# Editing an antibody against a retropepsin domain protein

The target is a retropepsins domain-containing protein from Bacteroidetes bacterium RIFCSPLOWO2_12_FULL_37_12: MKPVIPVKIISLNNTTSEVNAVFDTGSYYTIIRTDKLPPDTQIIKNHKTFRTANKQGGLTIFGETILIIQIGKKRVDDKVLVSAELGSEMLIGAKTMQSWDISIINTNGKTKINVAHDMRDPEITEVD

The starting binder is an antibody Fv: VH: EVQLVESGGGLVKPGGSLKLSCTASGFNFSLINMSWVRQTPEKRLEWVAFISKDGEHIYYPDTVKGRFTISRDNAENTLYLQMSSLKSEDTAIYYCAREYVIFPGYWGLGTTLTVSS VL: DIQMTQSPSSLSASLGGRVTITCKASQDIHKALAWYQHKPGKGPRLLIHYANQLVPGIPSRFSGSGSGRDYSFSISNLEPEDVATYYCLQALDDDSFGAGTKLELK

A model of the two together, with the target as the first chain:
Amino acid sequence: MKPVIPVKIISLNNTTSEVNAVFDTGSYYTIIRTDKLPPDTQIIKNHKTFRTANKQGGLTIFGETILIIQIGKKRVDDKVLVSAELGSEMLIGAKTMQSWDISIINTNGKTKINVAHDMRDPEITEVD
Amino acid sequence: EVQLVESGGGLVKPGGSLKLSCTASGFNFSLINMSWVRQTPEKRLEWVAFISKDGEHIYYPDTVKGRFTISRDNAENTLYLQMSSLKSEDTAIYYCAREYVIFPGYWGLGTTLTVSS
Amino acid sequence: DIQMTQSPSSLSASLGGRVTITCKASQDIHKALAWYQHKPGKGPRLLIHYANQLVPGIPSRFSGSGSGRDYSFSISNLEPEDVATYYCLQALDDDSFGAGTKLELK
Repeated sequence: MKPVIPVKIISLNNTTSEVNAVFDTGSYYTIIRTDKLPPDTQIIKNHKTFRTANKQGGLTIFGETILIIQIGKKRVDDKVLVSAELGSEMLIGAKTMQSWDISIINTNGKTKINVAHDMRDPEITEVD
Repeated sequence: EVQLVESGGGLVKPGGSLKLSCTASGFNFSLINMSWVRQTPEKRLEWVAFISKDGEHIYYPDTVKGRFTISRDNAENTLYLQMSSLKSEDTAIYYCAREYVIFPGYWGLGTTLTVSS
Repeated sequence: DIQMTQSPSSLSASLGGRVTITCKASQDIHKALAWYQHKPGKGPRLLIHYANQLVPGIPSRFSGSGSGRDYSFSISNLEPEDVATYYCLQALDDDSFGAGTKLELK
């Protein structure tokens, strides 16, 4: 069963929206429905020269953007594909989940999303 | 308040060149994709150019490709359209527009280019 | 190139009435469609994006619908300030506009 939880979406222009996100390991990329993008979100539109990039899992993809996804108090970011044809408001794909060690935990009939890393907890080692 | 002010229009002979400017204020220009769109004397609207906020993605329709160059100076909050090899078909009111997701959103008042012998 | 066929080219309607304008795309554009209002001496104004989503600040008497190749735009409760030319735009591939519809009040 694919868990659905509310998340806050933040554009790089600091505009926001709130969506019910489906965590779906069957989707490699994270995808948002166009009507759920934060206001004035800027995207890189697909160009006809790259027609094969216009489809993902049978969905027409208008383009891509980078979004911050706030899950509870945790913030992650990733490339997000944009489609008007998505049945849900947003899908969180396997790439995003692997990048941030996001896991789905099922206990006592309840589904919980665990976010192991976020933008405030980078593993950065500087060498002088 | 959002403002887009186009300038640089005028009368040019066929084969000539002209550079349009669009000065932006009231928003963070460096975070916003921009377009040029023109209105012909027949009142048709035609998309002319697109530039991403960082200048790394630039698109043109075939009708102007190779003759027009869109550019931006984010430090000066200014969008440009360099036009060369101008034809009578290029006569139009030229609007700059900030993108609203995938659509031209807020548009300026326009500047008029007339290409006439 | 995706061609947009907009109709009618002009119409006249009574104050308080309702009008409908249509656009047909040469191929499925997957709701990548916007509607604009254009008045002389001003830049076009984006009213509706993604076929049916009202832009913030636009009165709710404006509406849009459609999918695939077939899209409609309606104005209800017509007011004097609605006198303008209206355009559809597809943005699936290399933006292209319909030819426009000039609206006048009787």

The site centres on the target's loop from Leu37 to His47, with Phe62 on a nearby strand. Binder residues carry H: (heavy) or L: (light), while target residues have no prefix. Numbering is sequential along each chain. Every structure and binding verdict here comes from computation, not measurement.

## Round 1: H:L31E, H:R98N, L:I29Y

Q: H:Leu31 rests against Asn13, H:Arg98 forms a salt bridge with Asp40, and L:Ile29 grazes Phe62. Do these edits compromise binding?

A: Yes, predicted binding falls, and no reliable pose emerges. Removing the salt bridge may contribute, but no edit is isolated.

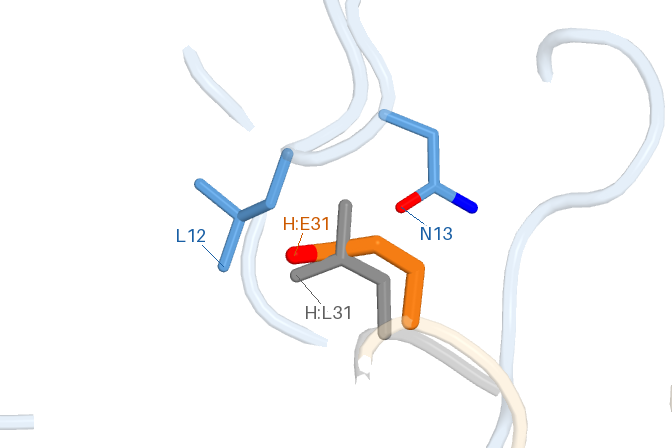
H:L31E near Leu12 and Asn13, with the old side chain gray, the new one orange and target residues blue. Here and below, any dashes link polar atoms that lie close in one sampled model; the text counts only contacts that most of the models share.

## Round 2: H:N33P

Q: H:Asn33, in CDR-H1, hydrogen-bonds through its backbone to Gln42 and also bonds to Ile43's backbone. Briefly: proline here, and binding?

A: Predicted binding is severely impaired, and the pose is uncertain. Proline lacks both a backbone NH and a polar side chain, so it probably cannot sustain those bonds.

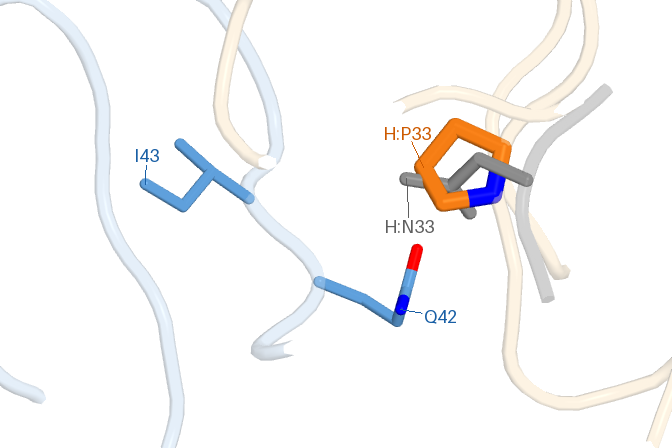
H:N33P beside Gln42 and Ile43.

## Round 3: H:I32H, L:H30T, L:L92W

Q: H:Ile32 touches Gln42, L:His30 hydrogen-bonds to Thr60 and Glu85, and both it and L:Leu92 contact Phe62. If I order this variant, should I expect better or worse binding?

A: Worse, by prediction, with no dependable pose. Threonine may be too short for histidine's bonds, or tryptophan too bulky.

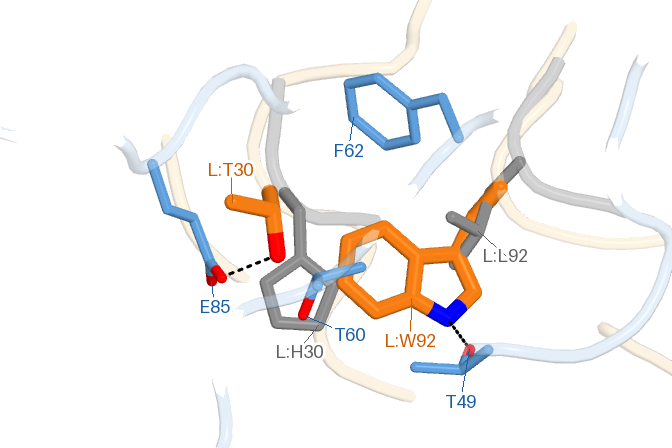
L:H30T and L:L92W near Thr60, Phe62 and Glu85.

## Round 4: L:L92K

Q: L:Leu92, in CDR-L3, lies against Phe62. Is lysine expected to keep, gain or lose binding?

A: It is likely to keep it, so the starting design stays. Lysine only brushes Phe62, while L:Asp94 gains a hydrogen bond to His47, perhaps compensating.

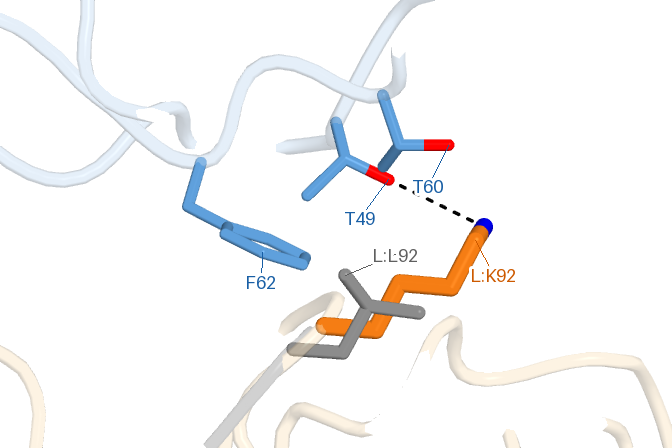
L:L92K near Thr49, Thr60 and Phe62.

## Round 5: H:N33D

Q: H:Asn33 bonds to Gln42 and Ile43. Does the similarly shaped aspartate compromise binding?

A: Yes, predicted binding drops sharply, with no trustworthy pose. Aspartate adds charge and, like proline, lacks the side-chain donor that probably engages Ile43's backbone.

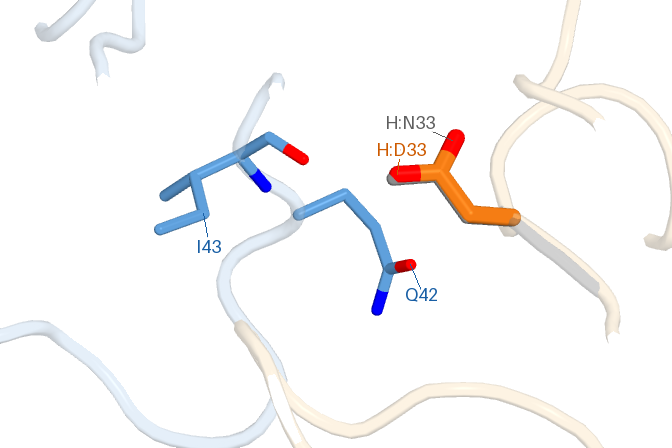
H:N33D beside Gln42 and Ile43, with the variant laid onto the earlier design's pose.

## Round 6: H:Y100N, L:A32W, L:D93Q

Q: H:Tyr100 leans on Asp40, L:Ala32 meets Phe62, and L:Asp93 has no stable contact. What do these edits do to binding?

A: They impair it in the prediction, leaving the pose unresolved. Tryptophan may overfill alanine's space beside Phe62, though the other edits could share the blame.

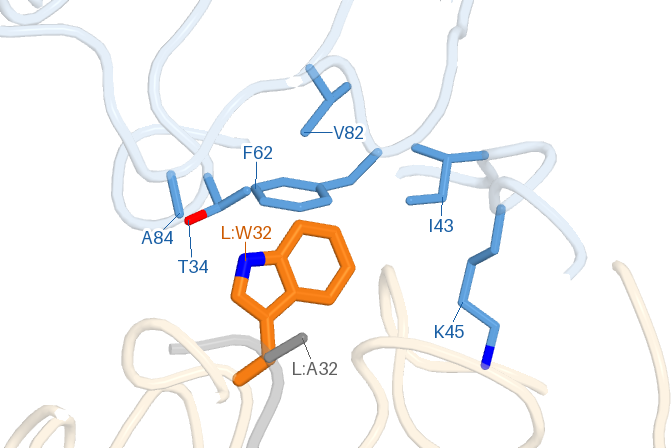
L:A32W among Thr34, Ile43, Lys45 and Phe62.

## Round 7: H:I32F, H:E99M, H:V101Q

Q: H:Ile32 touches Gln42. In CDR-H3, H:Glu99's backbone bonds to Gln42, while H:Val101 pairs backbones with Thr41 and touches Ile43. Would this variant bind better or worse?

A: Far better, by prediction, and it becomes the best design so far. H:Phe32 covers Asp40 and Gln42, H:Gln101 also reaches Leu37, and both backbone bonds survive. H:Phe50 now meets Ile44, and the backbones of L:Ala91 and L:Asp93 bond to Lys45, although H:Arg98's salt bridge is lost.

Fuller packing and one less negative charge near Asp40 may both help, but credit belongs to the three edits together.

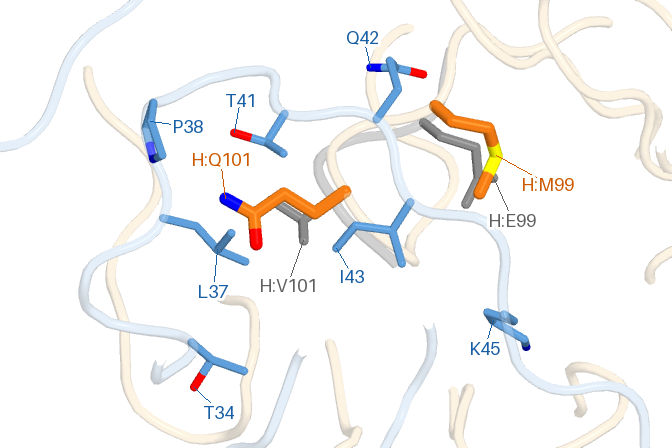
H:V101Q and H:E99M near Leu37, Pro38, Thr41, Gln42 and Ile43.

## Round 8: H:I102M

Q: H:Ile102 sits against Ile43, Lys45 and Phe62. Should methionine keep, gain or lose binding?

A: It is likely to gain, and this edit is carried forward too. It packs against the same three residues, so the contacts alone do not explain the gain. An unbranched, flexible chain may fit them more closely.

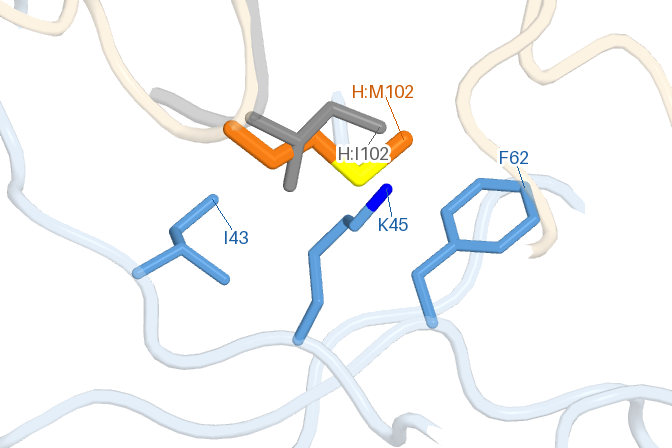
H:I102M against Ile43, Lys45 and Phe62.

## Round 9: L:Q53M

Q: L:Gln53, in CDR-L2, rests on the helical Asp35. Does methionine compromise binding?

A: No, predicted binding matches the best design so far, which stays. Methionine keeps the contact, suggesting that the amide matters little.

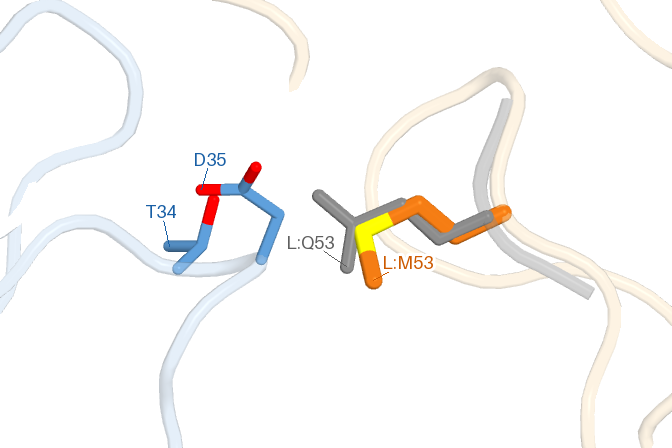
L:Q53M near Thr34 and Asp35.

## Round 10: H:Q101P

Q: H:Gln101 contacts Leu37, Thr41 and Ile43, and bonds to the backbones of Pro38 and Thr41. Briefly: proline and binding?

A: Predicted binding suffers badly. Both hydrogen bonds and the Ile43 contact disappear. Valine and glutamine each paired with Thr41, so proline's missing backbone NH is a likely cause.

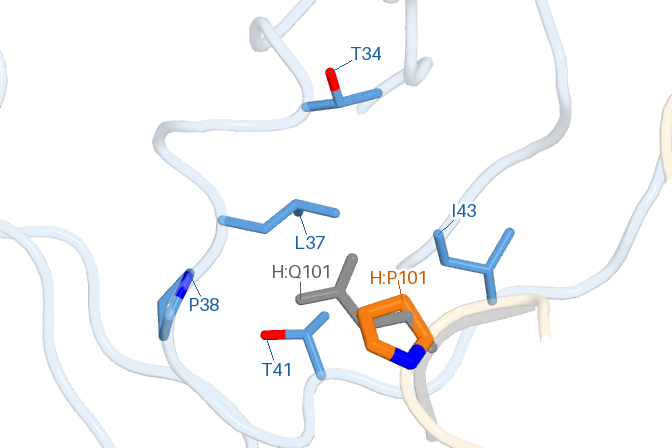
H:Q101P near Leu37, Pro38, Thr41 and Ile43.

## Round 11: H:K53L

Q: H:Lys53, in CDR-H2, skims Leu12. Would a leucine variant be a stronger or weaker binder to order?

A: Neither; the prediction is about the same, and the edit is not kept. Leucine meets Gln42 and H:Leu31's backbone bonds to Asn13, but these contacts apparently add little.

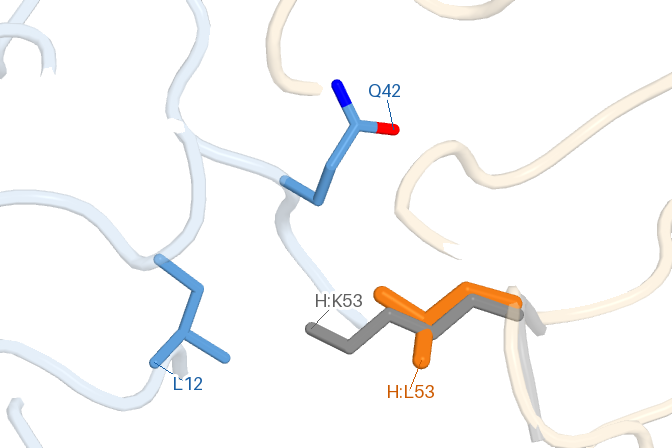
H:K53L near Leu12 and Gln42.

## Round 12: H:L31R, L:A32L, L:D95S

Q: H:Leu31 now grazes Asn13 and Gln42, L:Ala32 meets Phe62, and L:Asp95 forms a salt bridge with Lys45. Is binding expected to hold, rise or fall?

A: It is expected to fall steeply. The pose shifts, the salt bridge goes, H:Gln101 leaves Ile43 and L:His30 leaves Thr60. H:Arg31 only brushes the target's Gln98, and L:Leu32 its Ile44 and Ile66. Crowding at Phe62 or the lost charge pair could be responsible.

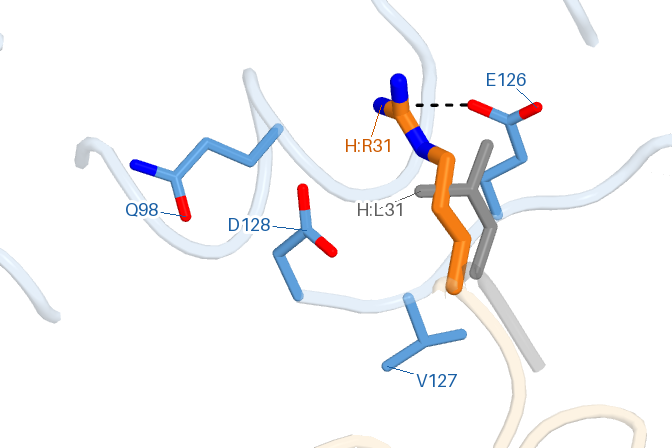
H:L31R near the target's Gln98 and Glu126 to Asp128, with the old binder laid onto the new pose.

## Round 13: H:L31V

Q: H:Leu31 makes only glancing contact with Asn13 and Gln42. Does valine compromise binding?

A: No, predicted binding is level, and leucine stays. Valine settles against Asn13, a contact that seems to count for little.

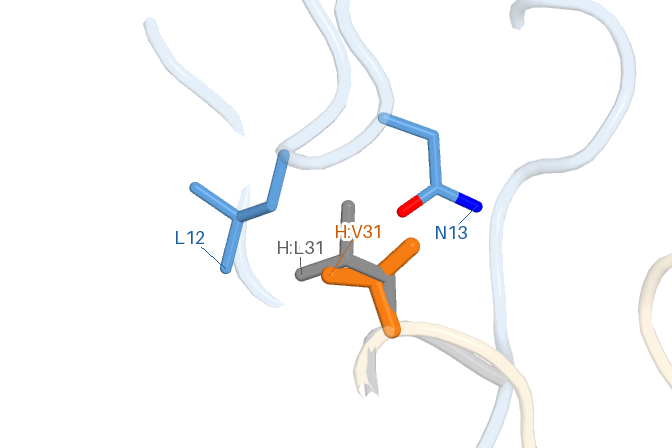
H:L31V near Leu12 and Asn13.

## Round 14: H:L31G, H:R98Q, H:Y100Q

Q: H:Leu31 skims the target, H:Arg98 no longer holds a contact, and H:Tyr100 leans on Asp40. What is the effect on binding?

A: Essentially none is predicted, so nothing is carried forward. H:Gly31's backbone bonds to Asn13, H:Gln98 stays unengaged, and H:Gln100 just grazes Pro39 and Asp40. The three old side chains appear dispensable in this design.

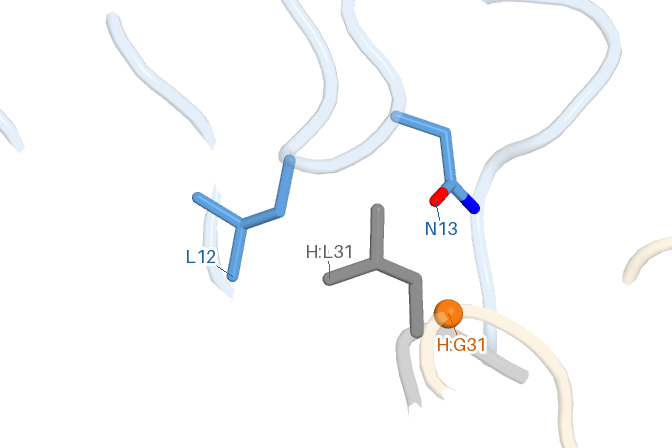
H:L31G near Leu12 and Asn13.

## Round 15: H:F50L, H:S52R, L:L92V

Q: H:Phe50 presses on Ile44, H:Ser52 brushes it, and L:Leu92 touches Phe62. Would this variant bind better or worse?

A: Much worse, by prediction. H:Arg52 reaches Ile44, but H:Leu50 and H:His57 lose it, and L:Val92 only skims Asn46, Thr49 and Phe62. Since lysine was tolerated at L:92 earlier, the lost aromatic cover on Ile44 is the likelier cause.

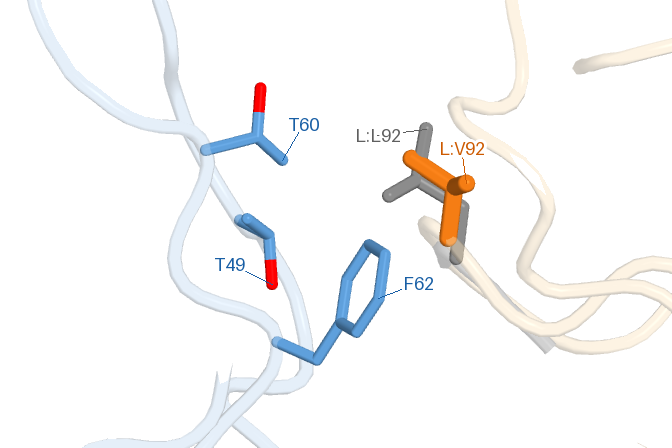
L:L92V near Thr49, Thr60 and Phe62.

## Round 16: H:F32Q, H:M102F, L:D93L

Q: H:Phe32 covers Asp40 and Gln42, H:Met102 meets Ile43, Lys45 and Phe62, and L:Asp93's backbone bonds to Lys45. Should these edits keep, gain or lose binding?

A: They are likely to lose a great deal. Yet H:Gln32 hydrogen-bonds to Asp40 and Gln42, H:Phe102 keeps all three partners, and L:Leu93 keeps its bond and touches Lys48. The contacts offer no clear explanation, though a rigid ring may fit poorly at H:102.

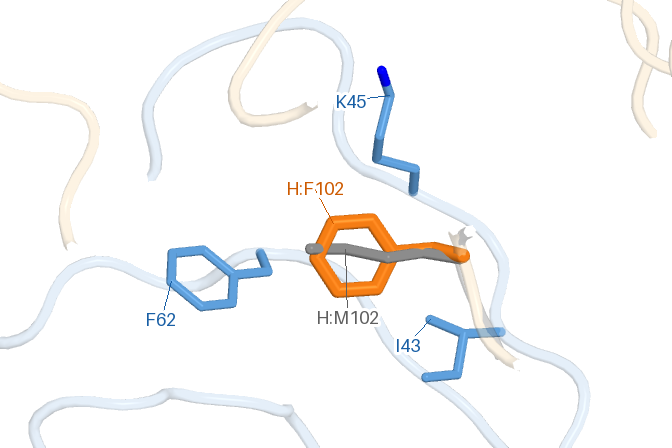
H:M102F against Ile43, Lys45 and Phe62.

## Round 17: H:N28T

Q: H:Asn28, in CDR-H1, has no lasting target contact. Does threonine compromise binding?

A: No, predicted binding is about equal, and asparagine stays. Threonine also makes no steady contact, probably because the position is too distant.

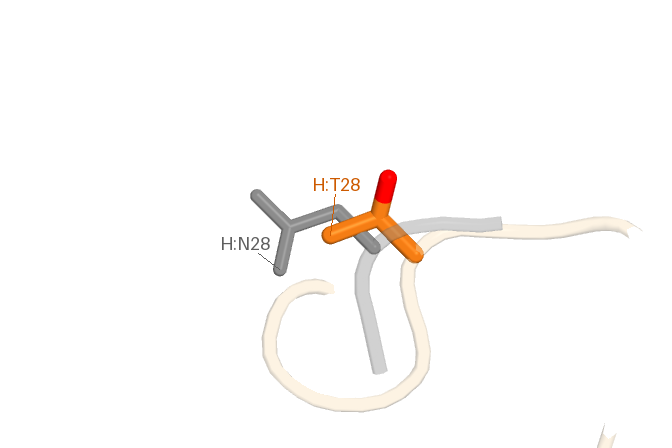
H:N28T, with no target residue close enough to draw.

## What this target wants

The best design overall carries H:I32F, H:E99M, H:V101Q and H:I102M. It is predicted to bind far better than the start, with a confidently modelled interface.

Its sequence is: VH: EVQLVESGGGLVKPGGSLKLSCTASGFNFSLFNMSWVRQTPEKRLEWVAFISKDGEHIYYPDTVKGRFTISRDNAENTLYLQMSSLKSEDTAIYYCARMYQMFPGYWGLGTTLTVSS VL: DIQMTQSPSSLSASLGGRVTITCKASQDIHKALAWYQHKPGKGPRLLIHYANQLVPGIPSRFSGSGSGRDYSFSISNLEPEDVATYYCLQALDDDSFGAGTKLELK

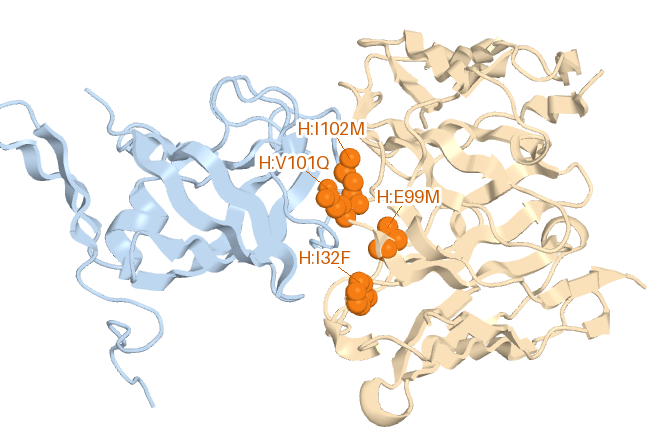
The final complex, target pale blue and binder pale orange, with changed side chains as orange spheres.

The predictions favor hydrogen bonding along the target's loop: asparagine at H:33 for Gln42 and Ile43, and backbone bonds from H:99 to Gln42 and H:101 to Thr41. Around these they favor H:Phe32, H:Met99 and H:Gln101 as a set, and flexible, nonpolar methionine at H:102.

Less directly, they support keeping aromatic H:Phe50 and H:His57 on Ile44, small L:Ala32 beside Phe62, L:His30 bonded to Thr60 and Glu85, and acidic L:Asp95 opposite Lys45. Positions H:28, H:31, H:53 and L:53 accept some change without predicted benefit.

They disfavor proline at H:33 or H:101, aspartate at H:33 and, more tentatively, extra bulk at L:32 or a ring at H:102. New contacts alone do not guarantee better predicted binding.